# An antibody Fv against a Pseudovibrio YdaS/YdaT antitoxin

The site on this target, a YdaS/YdaT antitoxin from Pseudovibrio, posed a problem of mixed chemistry. Its helices and loops placed leucine, methionine and alanine beside serine, glutamine and charged residues, so a binder had to cover nonpolar surface while leaving polar groups with partners or access to water.

Target sequence, possibly a single domain: MLRVMTDAKQVLQSLGREAVKSALGVKQSAIYAAEGKGVFPAAWFDALDNMGASQGVSVPRTLFNWKHASEDGEERRDDTPL

Starting Fv: VH: EVQLQQSGPELVKPGASVKMSCKASGYTSNRYLIHWNKQSHGKSLEWIGYIFFGFGVAGYNHKFKGKATLTVDKSSSTAYMDVRTLTSEDSAVYYCGRHDYNYLGYWGQGTTLTVSS VL: DVLMTQTPLSLPVSLGDQASISCRSSQTFDVFILFDFLEWYLQKPGQSPKLLIYKASERASGVPDRFSGSGSGTDFTLKISRVEAEDLGVYYCFQRLIERSTFGGGTKLEIK

A model of the two together, with the target as the first chain:
Amino acid sequence: MLRVMTDAKQVLQSLGREAVKSALGVKQSAIYAAEGKGVFPAAWFDALDNMGASQGVSVPRTLFNWKHASEDGEERRDDTPL
Amino acid sequence: EVQLQQSGPELVKPGASVKMSCKASGYTSNRYLIHWNKQSHGKSLEWIGYIFFGFGVAGYNHKFKGKATLTVDKSSSTAYMDVRTLTSEDSAVYYCGRHDYNYLGYWGQGTTLTVSS
Amino acid sequence: DVLMTQTPLSLPVSLGDQASISCRSSQTFDVFILFDFLEWYLQKPGQSPKLLIYKASERASGVPDRFSGSGSGTDFTLKISRVEAEDLGVYYCFQRLIERSTFGGGTKLEIK
């Protein structure tokens, strides 16, 4: 049975922060920022999911910031899809 | 069924290097992790390091940094370990072990390395 | 550095006895995650190790129910309710935390 991780800190501890950093090709500060926010960029999903599967753990989709079209107040004419 | 086939025994001189292999078969995904372990004759198992097969990202027990190098060849489903600057202390059986979503805890048969002066 | 201290080093038994093997981690942070990556292996003479228990208490496929694992904090236990001849060999605990994976020193289960 797969272990389902419950927060971003557990994911990083389980997968290894250095391993995640290397696999993603990101700076240490990006790893710290995701841990502090408690949520990963959606772009990281495929890599983190693969790394979890490689260790028999499940990384929940709820830990990712899917569909942030209106984040940070970009002016838009309209339309916010849901 | 998952199988890990390791390369055959090696007899080498001190100061040389050796590259041993661990070929996965029976499962074609690259979504797995390979651990490498050392066992000197009559001694406990000792963890060397790991490699994520899909990313080629490796990590090492600090005792083996600079001594062992882990790589993968995705096209042949084979993981490699290169052990350099061999001494008699490197004589051991070396095991690869596999973990992934569906196949936990599988081990190769071991590669015996003998470093003889 | 993480140490896994396994006791006893040798455990002589008669067939049919109950056996108990302990493993203690020197890990000092997030002991909850430690439970999730604690494994037990059996290595029979001349063979590769085989996984018995993962996540401290889950039996691997094909492992008889006379094997059970448990743990609390940094302390973990493997129990065998009735030892059979096929159970003889060296038992290892293994903490599979990817950046700090560590084997215990082993426990030889052998006939008195």

All structures and binding effects were computed, and confirming them would take experiments. Binder residues carry HC (heavy chain) or LC (light chain), and all others belong to the target. Numbering is sequential along each chain.

## 1. LC D30E + I98V

After LC D30E + I98V, the binder was predicted to bind as before. LC Glu30, in CDR-L1, traded a hydrogen bond to Gln13 for a salt bridge with Arg17. LC Val98, in CDR-L3, touched Leu15 and Gln55 just as isoleucine had. The starting Fv remained the working design.

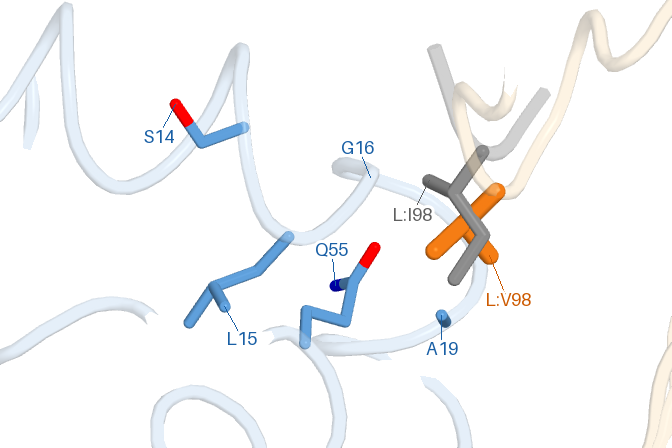
LC I98V near Leu15 and Gln55, with the old side chain gray, the new one orange and target residues blue. These views use one predicted model apiece and draw its polar contacts as dashes; the text follows the consensus of the predictions, so the two can differ.

## 2. HC R31S + LC D36N

With HC R31S + LC D36N, the modelled binder appeared to bind just as tightly. Two salt bridges disappeared, from HC Arg31 to Asp49 and from LC Asp36 to Arg3, while HC Ser31 gained a hydrogen bond to Asn50. The bridges may have been worth little, or the edits may have offset each other. Neither was kept.

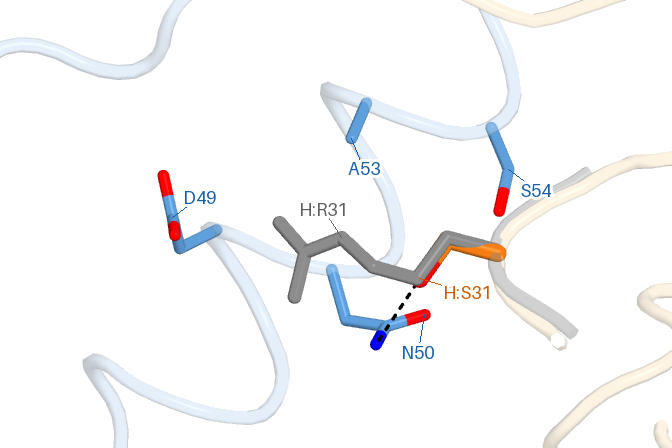
HC R31S beside target Asp49 and Asn50.

## 3. HC F52W + Y101R

For HC F52W + Y101R, predicted binding worsened, and the mutant was dropped. In CDR-H2, HC Trp52 still met Ala19 and Met51 and hydrogen-bonded to Ser54, but lost phenylalanine's packing against Ser54 and Gln55. In CDR-H3, HC Arg101 gave up tyrosine's contact with Leu2 and its backbone hydrogen bond to Ala53. Either edit could have been responsible.

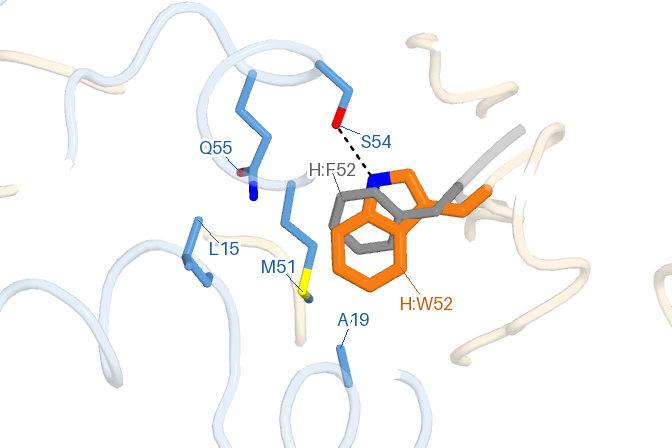
HC F52W among target Ala19, Met51, Ser54 and Gln55.

## 4. HC H99N

After HC H99N, the binder was predicted to bind tighter, and this mutant became the working design. Both histidine and asparagine at this CDR-H3 position only grazed Ser54, so direct contacts did not explain the gain. Elsewhere, HC Arg31 added packing against Asp49 and Ala53 while CDR-L1 lost contacts, which may reflect a small shift in how the Fv sat.

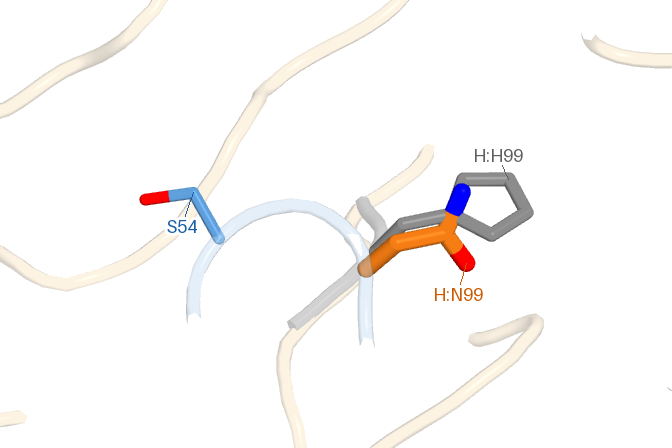
HC H99N near target Ser54.

## 5. HC L33F

With HC L33F, the modelled binder appeared to bind far less tightly. Leucine at this CDR-H1 position had rested against Gln55, and phenylalanine reached Met51 and Ser54 too. However, HC Arg31 lost its hold on Asp49, suggesting that the ring fitted only by displacing its own loop. Leucine stayed.

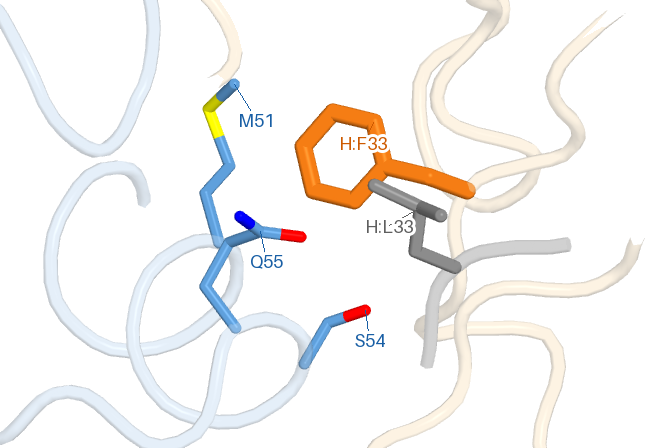
HC L33F beside target Met51, Ser54 and Gln55.

## 6. HC F55I + LC F37L

For HC F55I + LC F37L, computed binding weakened, and both edits were discarded. HC Phe55, in CDR-H2, had spanned Ala23, Ala47, Asn50 and Met51, whereas isoleucine reached only Met51. LC Phe37 had covered Ser14 and Val57, whereas leucine made no lasting contact. Both replacements were hydrophobic but apparently lacked a ring's reach.

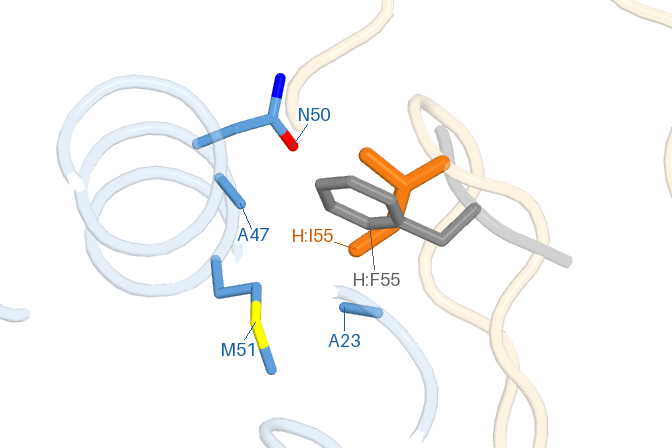
HC F55I facing target Ala23, Ala47, Asn50 and Met51.

## 7. LC I33L

After LC I33L, the binder was expected to bind much as before. This CDR-L1 side chain moved its packing from Gln10 to Gln13, plausibly an even trade between similar surfaces. The edit was not kept.

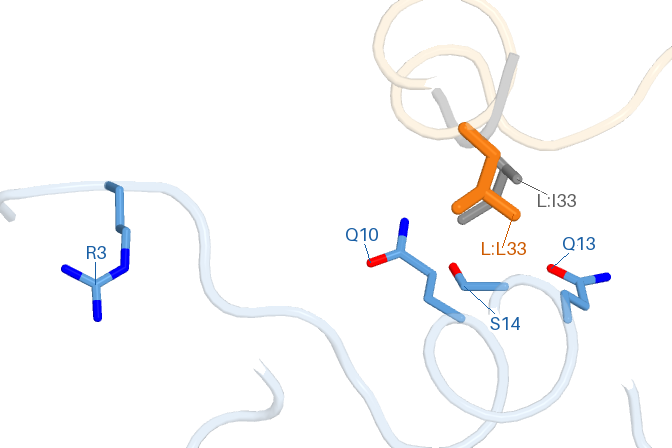
LC I33L near target Gln10 and Gln13.

## 8. HC N30I

With HC N30I, the modelled binder appeared to bind less tightly, so asparagine stayed. HC Asn30 had only brushed Asn50, and isoleucine found no stable partner. Nearby, HC Tyr32 lost its backbone hydrogen bond to Ser54 and HC Arg31 its packing against Asp49. The branched side chain may have disturbed CDR-H1.

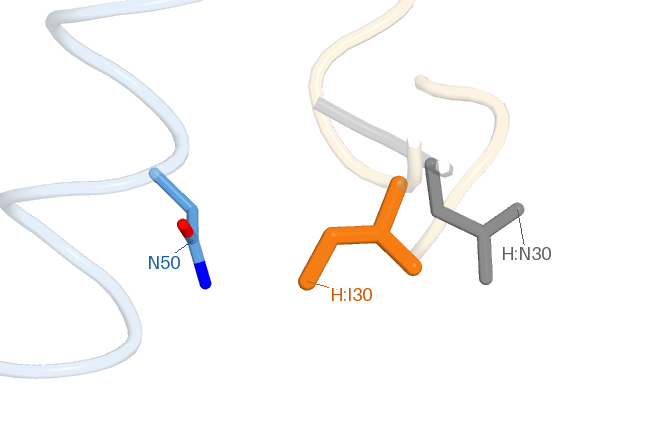
HC N30I near target Asn50.

## 9. HC F52S

For HC F52S, predicted binding worsened sharply, and the edit was rejected. HC Phe52 had lain against Met51, Ser54 and Gln55, a surface that small, polar serine probably could not cover. The mutant could not be placed reliably on the target, so its contacts were unknown.

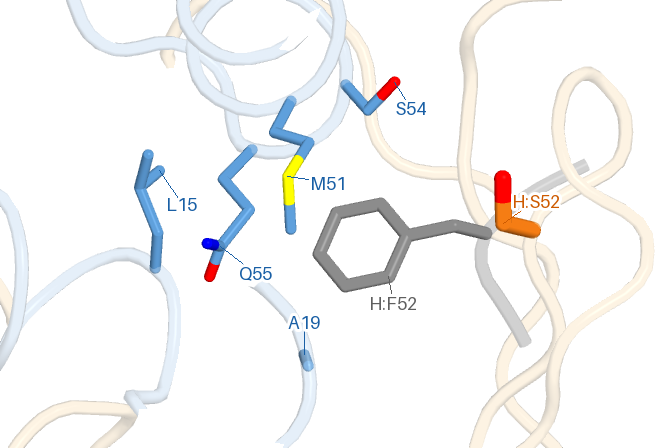
HC F52S, laid onto the earlier design's pose, near target Met51, Ser54 and Gln55.

## 10. HC F52M

After HC F52M, the binder was predicted to bind far more loosely. Methionine retained Met51 but not Ser54 or Gln55, and the backbone bond from HC Tyr32 to Ser54 also vanished. A flexible hydrophobic chain seemed a poor substitute for the flat, rigid phenylalanine, which stayed.

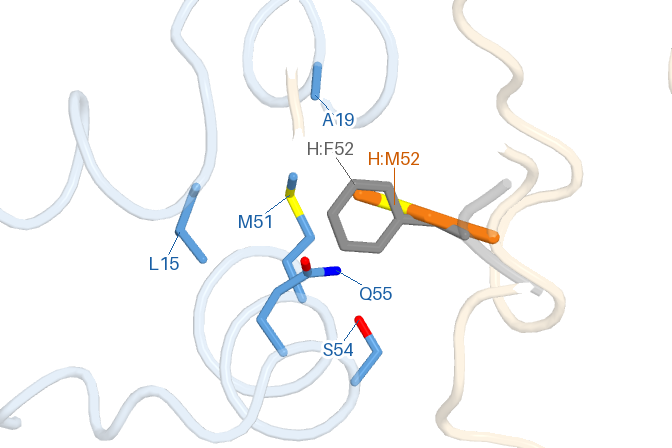
HC F52M near target Met51, Ser54 and Gln55.

## 11. HC R31A + Y101D

With HC R31A + Y101D, the modelled binder appeared to bind less tightly. HC Ala31 made a backbone hydrogen bond to Ser54 but lost arginine's salt bridge with Asp49 and its packing along that helix. HC Asp101 touched Leu2 and bonded to the Ala53 backbone, where tyrosine had made only glancing contacts. Losing arginine or partly burying a carboxylate could have outweighed these gains. Neither edit was kept.

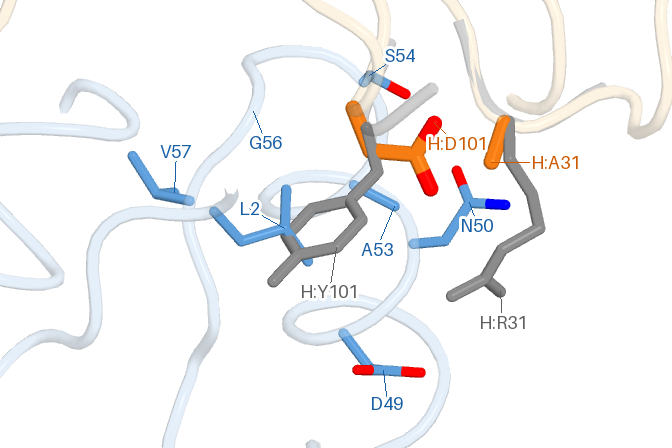
HC R31A + Y101D with target Leu2, Asp49, Ala53 and Ser54.

## 12. LC D36L

For LC D36L, computed binding improved, and the edit joined the working design. This CDR-L1 position exchanged a salt bridge with Arg3 for packing against Met5 and Val57. Leucine probably suited those nonpolar neighbors better than aspartate, which is costly to strip of water. Polar asparagine, tried within mutant 2, had scarcely engaged this patch.

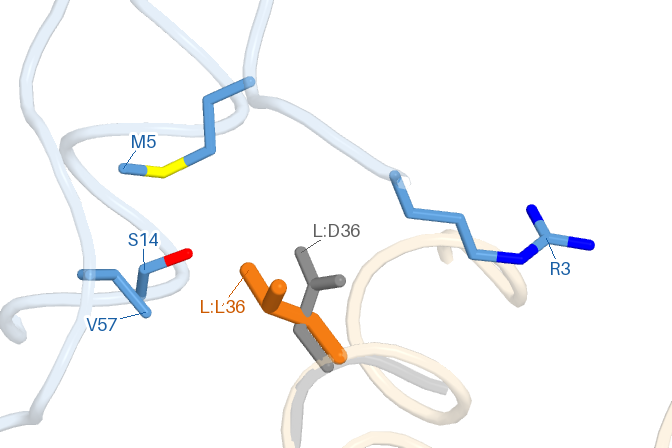
LC D36L among target Arg3, Met5 and Val57.

## 13. LC F29E + I98G

After LC F29E + I98G, the binder was expected to bind more loosely, and the pair was dropped. LC Glu29 formed a salt bridge with Lys9, where phenylalanine had merely skimmed Gln13. LC Gly98 replaced packing against Ser14, Leu15 and Gly16 with backbone bonds to Gln13 and Ser14. LC Asp30 also came close to the like-charged Asp7. Lost packing and repulsion may both have contributed.

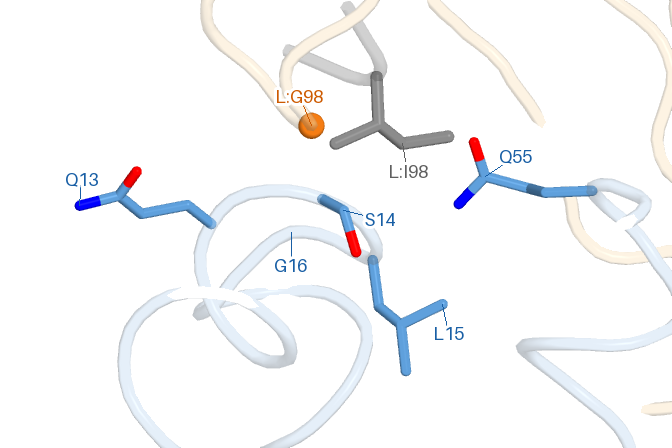
LC I98G beside target Gln13, Ser14, Leu15 and Gly16.

## 14. HC N102G

With HC N102G, the modelled binder appeared to bind less tightly, so asparagine stayed. Neither residue contacted the target consistently, leaving no direct explanation. Glycine may have loosened CDR-H3, since neighboring HC Tyr101 lost its contact with Ser58.

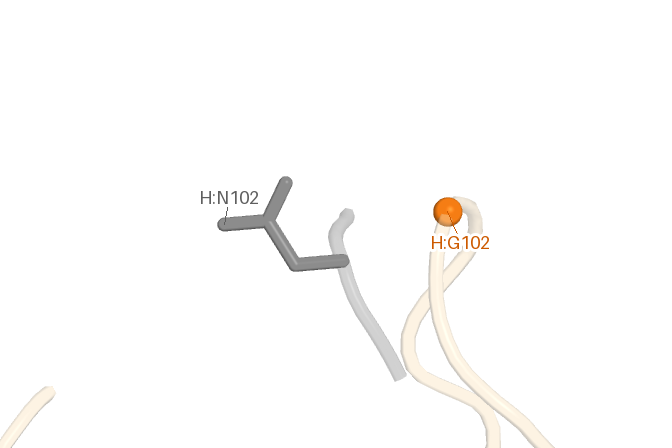
HC N102G, with the old binder laid onto the new pose and no target residue close enough to draw.

## 15. HC F55W + L104I

For HC F55W + L104I, predicted binding fell steeply, and the mutant was rejected. HC Trp55 kept Ala23, Ala47 and Asn50 but lost Met51. In CDR-H3, HC Ile104 lost leucine's faint contacts with Gln55 and Gly56. A poor fit of the larger ring was plausible, but the edits were not tested separately.

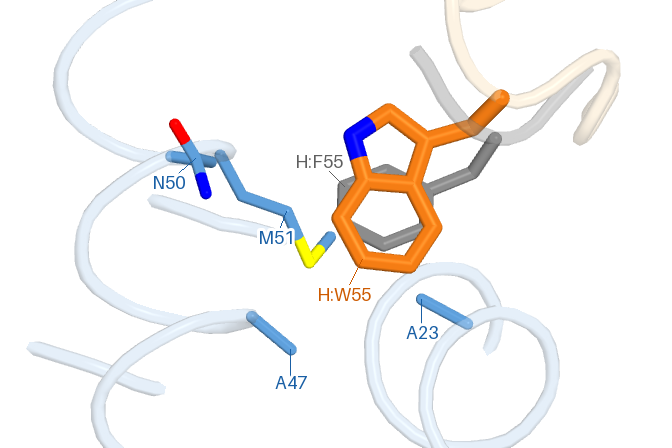
HC F55W facing target Ala23, Ala47, Asn50 and Met51.

## 16. HC L33T + Y101Q

After HC L33T + Y101Q, the binder was predicted to bind tighter, and both edits were kept. Where leucine had only packed, HC Thr33 hydrogen-bonded to Gln55 and the Ser54 backbone. HC Gln101 preserved tyrosine's backbone bond and packing with Ala53 while releasing Gly56, Val57 and Ser58. A small hydroxyl-bearing residue seemed well matched to this polar helix end, although neither edit could be credited alone.

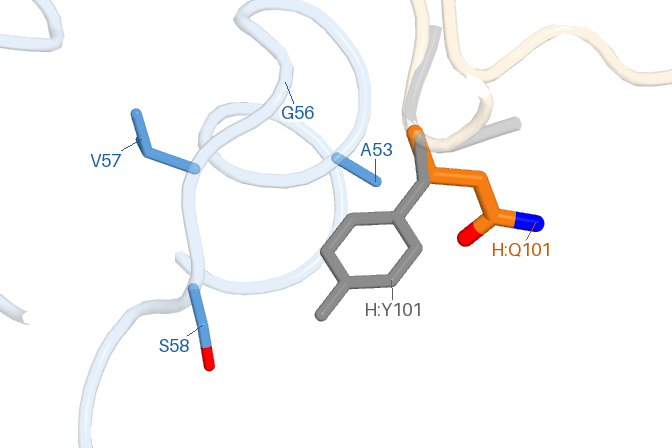
HC Y101Q near target Ala53, Gly56, Val57 and Ser58.

## The resulting design and what the target favored

The best design combined HC L33T + H99N + Y101Q with LC D36L and was predicted to bind far better than the starting Fv.

Final sequence: VH: EVQLQQSGPELVKPGASVKMSCKASGYTSNRYTIHWNKQSHGKSLEWIGYIFFGFGVAGYNHKFKGKATLTVDKSSSTAYMDVRTLTSEDSAVYYCGRNDQNYLGYWGQGTTLTVSS VL: DVLMTQTPLSLPVSLGDQASISCRSSQTFDVFILFLFLEWYLQKPGQSPKLLIYKASERASGVPDRFSGSGSGTDFTLKISRVEAEDLGVYYCFQRLIERSTFGGGTKLEIK

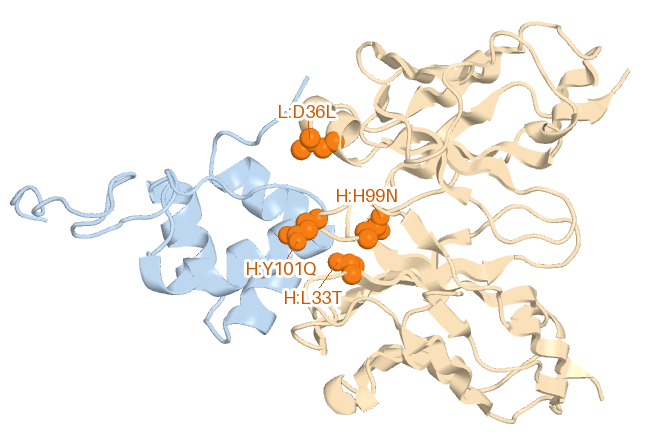
The final complex, with the target pale blue, the binder pale orange and side chains that differ from the start as orange spheres.

The predictions favored phenylalanine rings around target Met51, supplied by HC Phe52 and HC Phe55, with the clearest evidence for the former. Beside them, they favored hydrogen bonds to the helix end from Ala53 to Gln55, made by small, polar HC Thr33, by LC Arg96 and by the backbones of HC Tyr32 and HC Gln101. HC Arg31 paired with Asp49, although one double mutant tolerated its loss.

On the light chain, the models favored nonpolar packing from LC Leu36 and, less certainly, LC Phe37 and LC Ile98. LC Leu36 lay against Arg3 in the final complex, so its exact partners were uncertain. Asparagine was preferred at HC positions 30, 99 and 102 despite limited direct contact.

The edits to avoid, by these predictions, were removing the ring of HC Phe52, placing a bulky ring at HC position 33, and putting isoleucine at HC position 30 or glycine at HC position 102. Tryptophan in place of either of those CDR-H2 phenylalanines and a charge at HC position 101 also fared poorly, though these were tested only in pairs.